# Designing a minibinder against a bacterial ACT domain

This site on a bacterial ACT domain-containing protein poses a mixed chemical problem: an exposed strand edge needs hydrogen-bond partners, the hydrophobic surface beside it needs cover, and charged residues surround both. The starting 72-residue minibinder pairs a strand with that edge and lays a helix alongside. All structures and binding effects here, however plausible, are computed rather than measured.

Target sequence: MVFVKWESLNIYNYNLIASLHNEKGALAEFLTYLVKLNIDINSIELGKESNTYIKYCEIGFESKESDIQMLKNKIDKKIKVIQLIRTDDAYKN

Starting binder: EERPEFDFDDFPFLSEEAEELIKSYLSYIQDGDGTVGYFRFEAPPGIDRSSRRYRRMILDFVEFIEEYLLSN

Backbone model:
């Protein structure tokens, strides 16, 4: 007897890379949105090239595996996601 | 990691807590002649990342970066 709800409840580290619009306020709008999603952000890395606003945003966060698809779907509506991957392959029980 | 040195008198909108966050946990890394730069923030050890306090710190960090970029 197996139900879909038996997916992992473990918390994993994820890394999101997103492409920001090269304009004033794009970073603030996006990170404010992420804060409203209540994800456990543990790191933020912002890439800048000369003569530009922040071009790339890399977010490290923790999430239950069961939540990640819903989070991805919400973020995809707001920003161009380049990559979303789980990064803690060393978490083994 | 490198820690940028900022004159926080230039950023009076920052709370004391936000200044501590930036001083302690924000770094800036440049490659080459400054063609590519990265701002990097890491959560303080032991902080409750789901708290309103932490969420406010993230928003203060973002506001600082936006204002810094407008000034430079």
């Amino acid at each position: 007897m197996v139900f879909v709800k038996w997916e992992s409840l473990n918390i994993y580290n994820y890394n999101l890379i997103a492409s920001l619009h090269n304009e004033k306020g794009a970073l603030a709008e996006f990170l404010t949105y992420l804060v409203k999603l209540n994800i456990d952000i543990n790191s933020i890395e912002l890439g800048k090239e000369s003569n530009t606003y922040i071009k790339y945003c890399e977010i490290g966060f923790e999430s239950k595996e069961s939540d990640i698809q819903m989070l991805k779907n919400k973020i995809d509506k707001k920003i161009k996601v380049i990559q979303l991957i789980r990064t803690d392959d060393a978490y083994k029980n | 990691e490198e820690r940028p040195e900022f004159d926080f008198d230039d950023f009076p909108f920052l709370s004391e807590e936000a200044e501590e966050l930036i001083k302690s946990y924000l770094s800036y890394i440049q490659d080459g002649d400054g063609t590519v730069g990265y701002f990097r923030f890491e959560a303080p050890p032991g902080i409750d990342r789901s708290s309103r306090r932490y969420r406010r710190m993230i928003l203060d960090f973002v506001e600082f970066i936006e204002e810094y970029l407008l000034s430079n």

Each step mutates the parent sequence, the best binder so far. Mutated residues belong to the binder, and their contact partners to the target.

## 1. F41L and E42T

On the binder strand, F41 pairs backbones with target I44 and packs against it, while E42 grazes N42 and S43. The variant looks like a worse predicted binder than the parent sequence. L41 keeps the hydrogen bond but loses the packing, which may matter in this background. Both mutations are dropped.

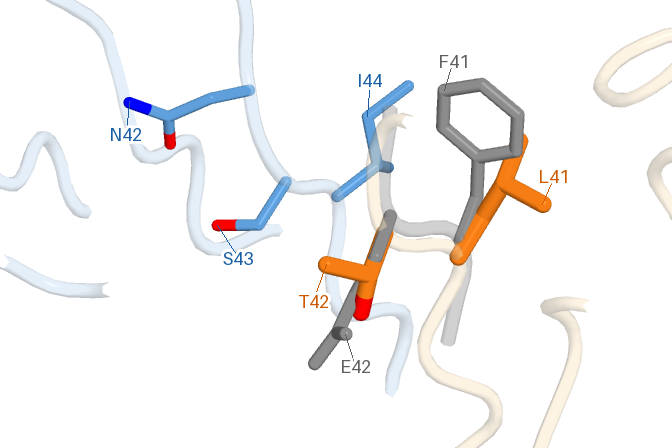
F41L and E42T beside target N42, S43 and I44, with old side chains gray, new ones orange and target residues blue. Each close-up shows one of several predicted models, with close polar atoms joined by dashes; only those that persist from model to model count as bonds in the text.

## 2. Y38A and I65S

Strand residue Y38 rests on target E45 and G47, and helix residue I65 on L46. For this pair, predicted binding improves. Both replacements barely reach the target, but binder R40 gains a salt bridge to E45 and binder E66 gains contacts with A26 and L27. Less bulk may let their neighbours settle closer. Both are carried forward.

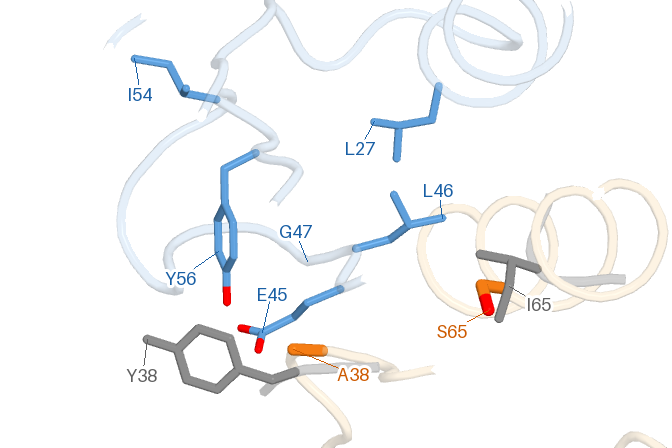
Y38A and I65S near target L27, E45, L46 and G47.

## 3. A43H, I58V and E66W

Loop residue A43 pairs with target N42. On the helix, I58 covers I41 and I44, while E66 hydrogen-bonds to the G25–A28 backbone and salt-bridges K55. If these mutations are made, binding is likely to be far poorer. No reliable pose emerges. Tryptophan cannot reproduce the carboxylate's interactions, a plausible but unisolated cause. The parent sequence stays.

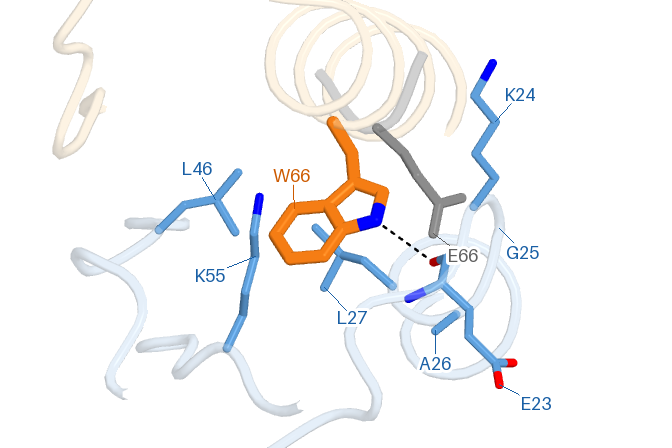
E66W beside target G25, A26, L27 and K55.

## 4. F8R and F41L

Loop residue F8 has no lasting target contact, and F41 packs against I44. This variant looks like a far worse binder in the prediction, with no dependable placement. The contacts do not explain so large a loss, though arginine at position 8 might disturb the binder's own fold. Neither is kept.

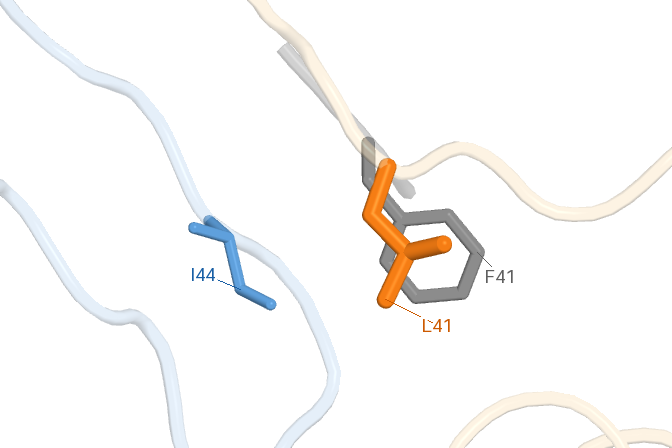
F41L next to target I44.

## 5. D31H and L69V

D31, in a loop, brushes target S50, and helix residue L69 lies on G47. Here predicted binding worsens sharply. Neither replacement holds a steady contact. Valine is shorter and less suited to helices, which may loosen this end of the interface. The parent sequence is unchanged.

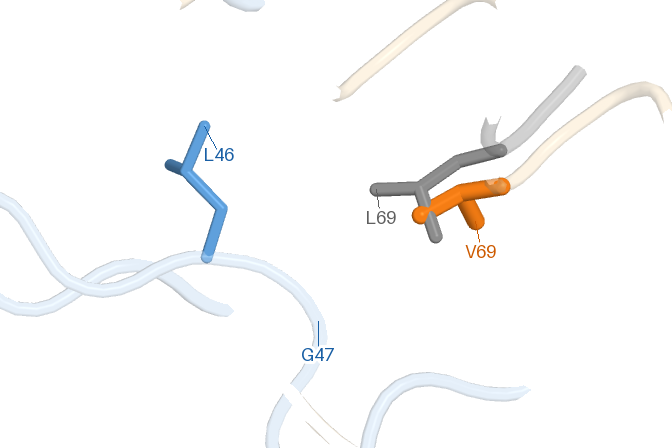
L69V near target L46 and G47.

## 6. V62A and N72Q

Helix residue V62 packs against target A28, L31 and L46, while terminal N72 grazes K48. With these mutations, binding is likely to be better. A62 sits on L27 and A28, Q72 remains peripheral, and binder D31 and T35 gain polar contacts with K48. Alanine may fit more easily against the target helix. Both join the parent sequence.

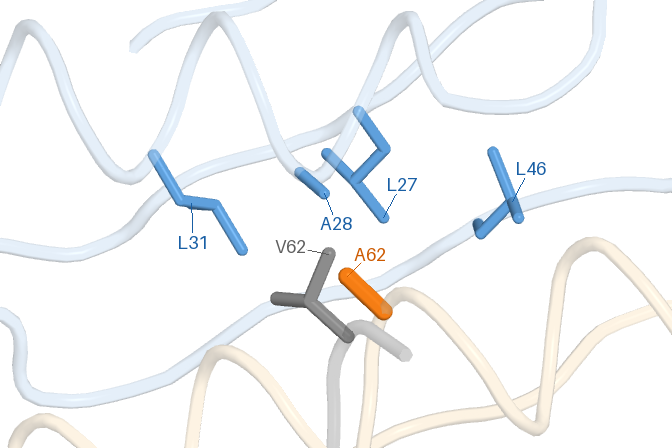
V62A among target L27, A28, L31 and L46.

## 7. F41W, E42Q and L70W

F41 packs on target I44, E42 skims N42 and S43, and L70, late in the helix, touches K24. The variant looks like a much worse predicted binder. W41 still meets I44, but W70 lies against N22 and E23. Binder I58 leaves I44, and binder E66 loses its K55 salt bridge, suggesting that added bulk displaces the helix. All are discarded.

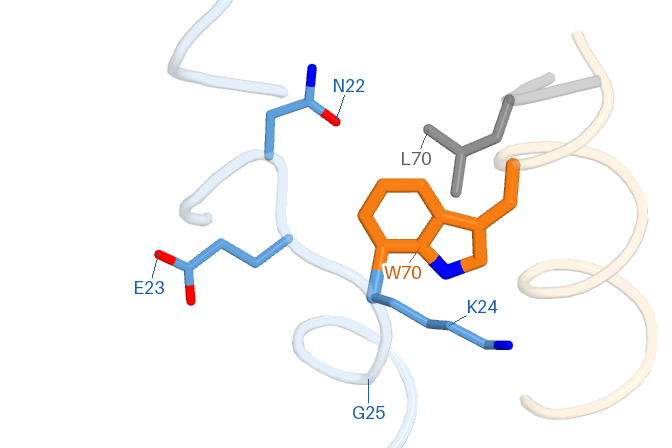
L70W beside target N22, E23, K24 and G25.

## 8. F41L and A43H

F41 and A43 pair with and pack against target I44 and N42, respectively. Predicted binding worsens greatly. L41 loses its packing, while H43 retains alanine's contacts, so the size of the drop is unexplained. Both variants carrying H43 fare badly, hinting that histidine fits poorly here. Neither mutation is retained.

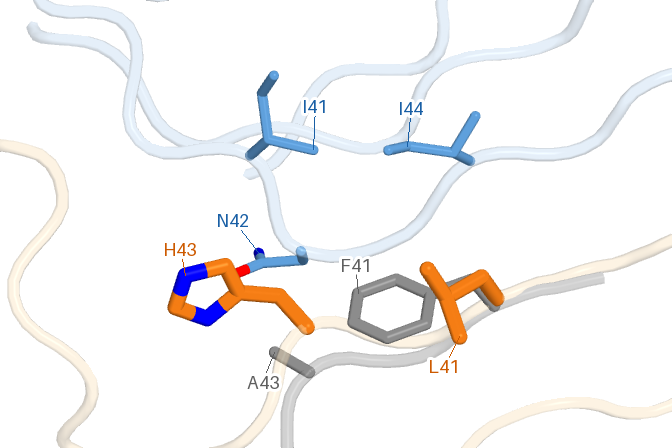
F41L and A43H beside target I41, N42 and I44.

## 9. E5A, F39L and F41L

Loop residue E5 makes no steady target contact, while F39 and F41 pair backbones with L46 and I44. If all are mutated, binding is likely to be comparable. Both leucines preserve the pairing, and binder R49 gains a salt bridge to D40, perhaps offsetting lost packing on I44. The parent sequence stands.

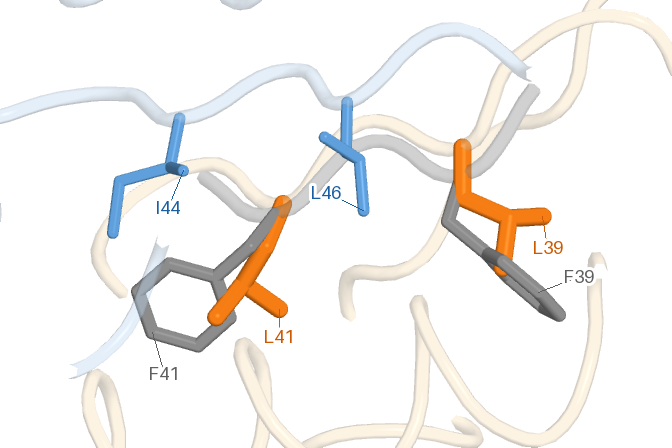
F39L and F41L opposite target L46 and I44.

## 10. F41L, E42Q and R55M

F41 covers target I44, E42 barely reaches N42 and S43, and helix residue R55 leans on V35. The modelled variant looks like neither a better nor a worse binder. L41 keeps only its backbone bond, and Q42 hydrogen-bonds to the N42 backbone. M55 still covers V35, suggesting that this contact needs no charge. Nothing is carried forward.

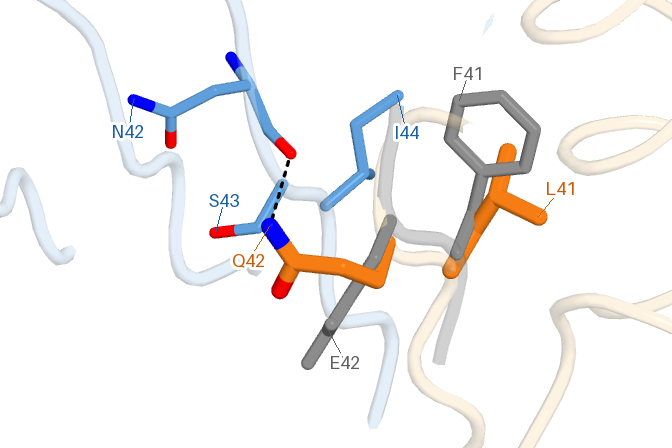
F41L and E42Q along target N42, S43 and I44.

## 11. S65D and E67D

On the helix, S65 lightly touches target L27 and L46, and E67 salt-bridges K24. Predicted binding worsens severely, and no credible pose remains. D65 would put charge beside leucines, while the shorter D67 may not reach the lysine. Both are dropped.

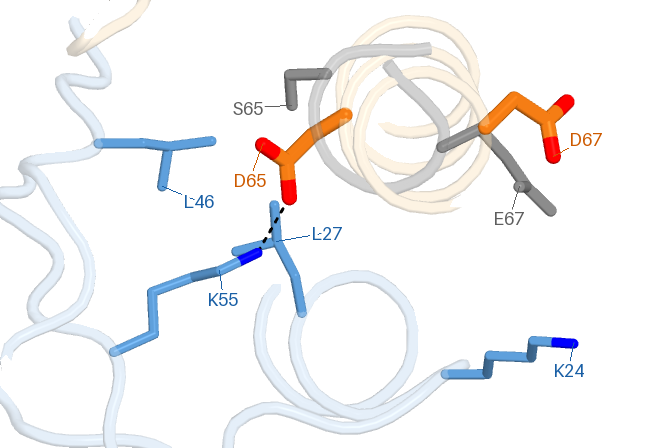
S65D and E67D near target K24, L27, L46 and K55.

## 12. F39L and I58M

F39 pairs backbones with target L46, and I58 packs on I44. With this pair, binding is likely to be better. L39 preserves the pairing, M58 reaches both I41 and I44, and binder R49 gains the D40 salt bridge. Flexible methionine may suit this hydrophobic patch, although its effect is not isolated. Both enter the parent sequence.

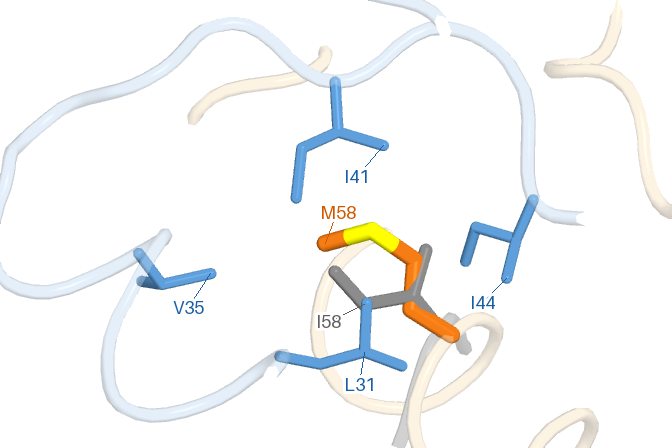
I58M among target L31, V35, I41 and I44.

## 13. E42Y, M58F and S65W

E42 grazes target N42 and S43, M58 covers I41 and I44, and S65 now rests on L46. The variant looks like a worse predicted binder. Y42 packs on S43, F58 keeps methionine's partners, and W65 spans L46 to K48. However, binder R40 loses its hydrogen bond to S43 and binder L69 leaves L46, so the rings may crowd their neighbours. None is kept.

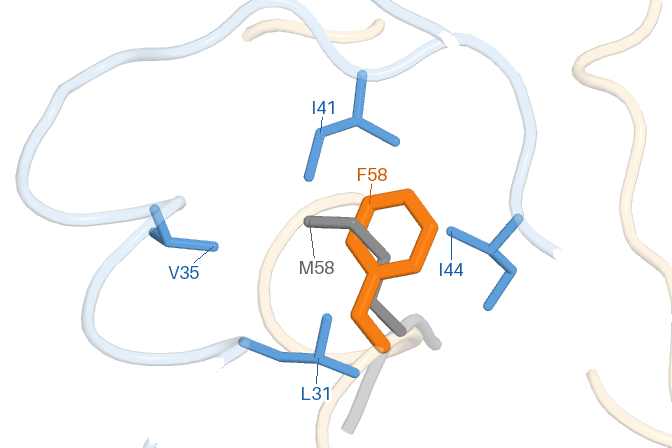
M58F among target L31, V35, I41 and I44.

## 14. V36L and R40L

Loop residue V36 brushes target K48. Strand residue R40 hydrogen-bonds to S43 and both packs against and salt-bridges E45. Predicted binding worsens drastically, leaving no trustworthy pose. Leucine cannot supply arginine's polar interactions, the likelier explanation. The parent sequence remains.

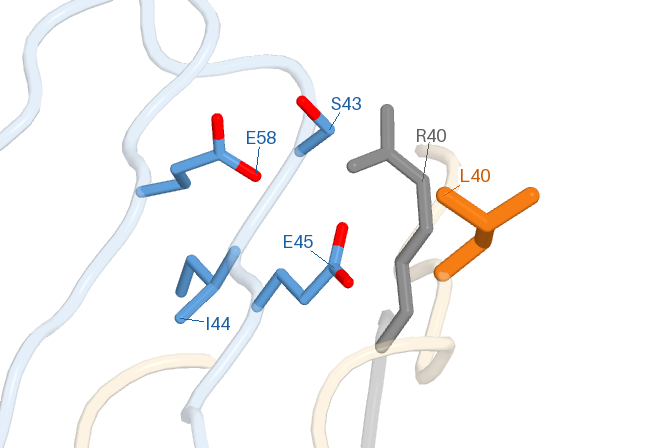
R40L near target S43, I44, E45 and E58.

## 15. R49Q and A62Y

Loop residue R49 salt-bridges target D40 and E62, while A62 nestles against L27 and A28. If both are replaced, binding is likely to be much poorer. The complex cannot be placed with confidence. Glutamine removes a complementary charge and tyrosine probably overfills a tight space, so either could be responsible. Both are discarded.

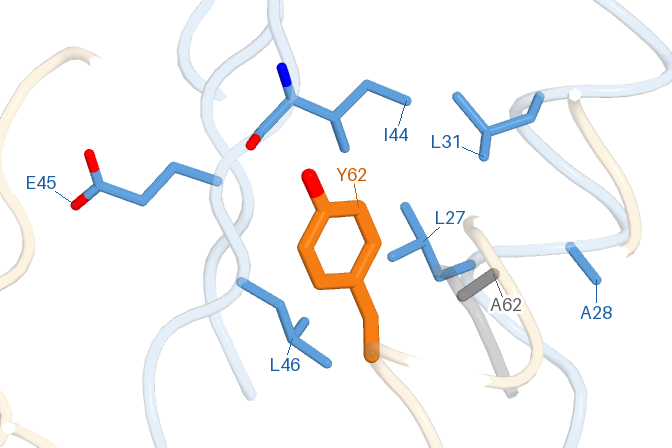
A62Y, with the variant laid onto the parent's pose, near target L27, A28, L31 and L46.

## 16. E19V, F41L and E42T

E19, in the binder's first helix, has no steady target contact. F41 packs on I44, and E42 skims N42 and S43. This variant looks like a better predicted binder. V19 makes no lasting contact either, L41 keeps only the backbone bond, and T42 stays peripheral, so contacts do not explain the gain. The same strand mutations lose in step 1, pointing to E19V or the changed background. All are carried forward.

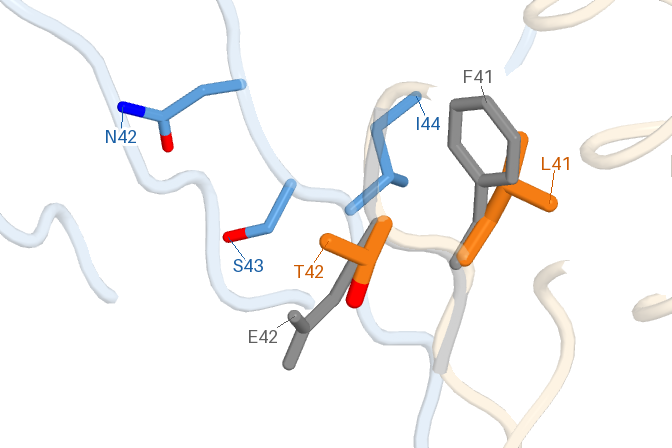
F41L and E42T beside target N42, S43 and I44.

## 17. L41Q and S65V

L41 pairs backbones with target I44, and S65 rests on L46. Predicted binding worsens steeply. Neither replacement keeps a steady contact, and binder R40 loses its E45 salt bridge. A polar residue at 41 or a branched one at 65 may upset the fit. Both are dropped.

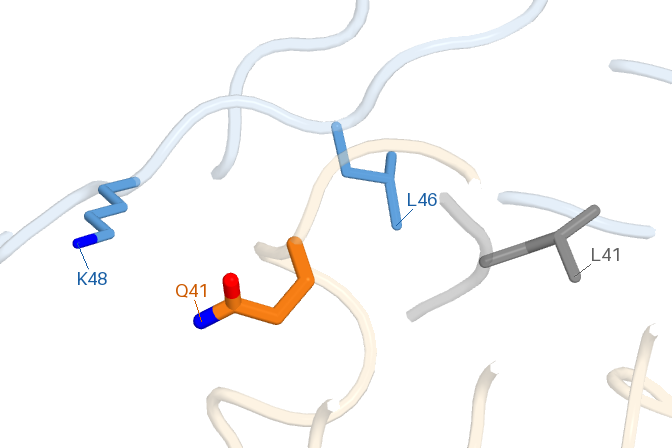
L41Q, with the parent binder laid onto the new pose, shown with target L46 and K48.

## What the target wants

The best design comes from step 16 and is predicted to bind far better than the start. It carries E19V, Y38A, F39L, F41L, E42T, I58M, V62A, I65S and N72Q.

Final binder: EERPEFDFDDFPFLSEEAVELIKSYLSYIQDGDGTVGALRLTAPPGIDRSSRRYRRMMLDFAEFSEEYLLSQ

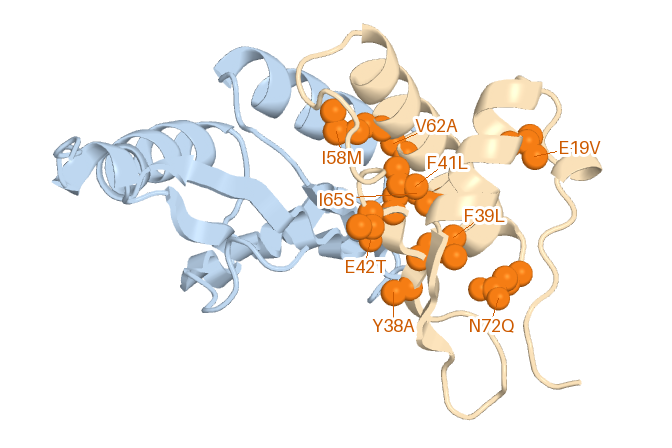
The final complex, with the target pale blue, the binder pale orange and side chains that differ from the start as orange spheres.

The predictions favor a strand whose positions 37, 39, 41 and 43 pair backbones with target K48, L46, I44 and N42. Leucine suffices at binder positions 39 and 41. On the binder helix, they favor methionine at 58 over target I41 and I44, and leucine at 69 over L46 to K48. Small side chains suit binder positions 38, 43, 62 and 65.

Complementary charges surround this core: binder R40 faces target E45, R49 faces D40 and E62, D31 faces K48, and E67 faces K24. Binder E66 engages both K55 and the G25–L27 backbone.

Because every step combines mutations, individual preferences remain inferences. The predictions argue against removing those charge pairs, or giving the binder aromatic bulk at 58, 62, 65 or 70, histidine at 43, glutamine at 41 or charge at 65.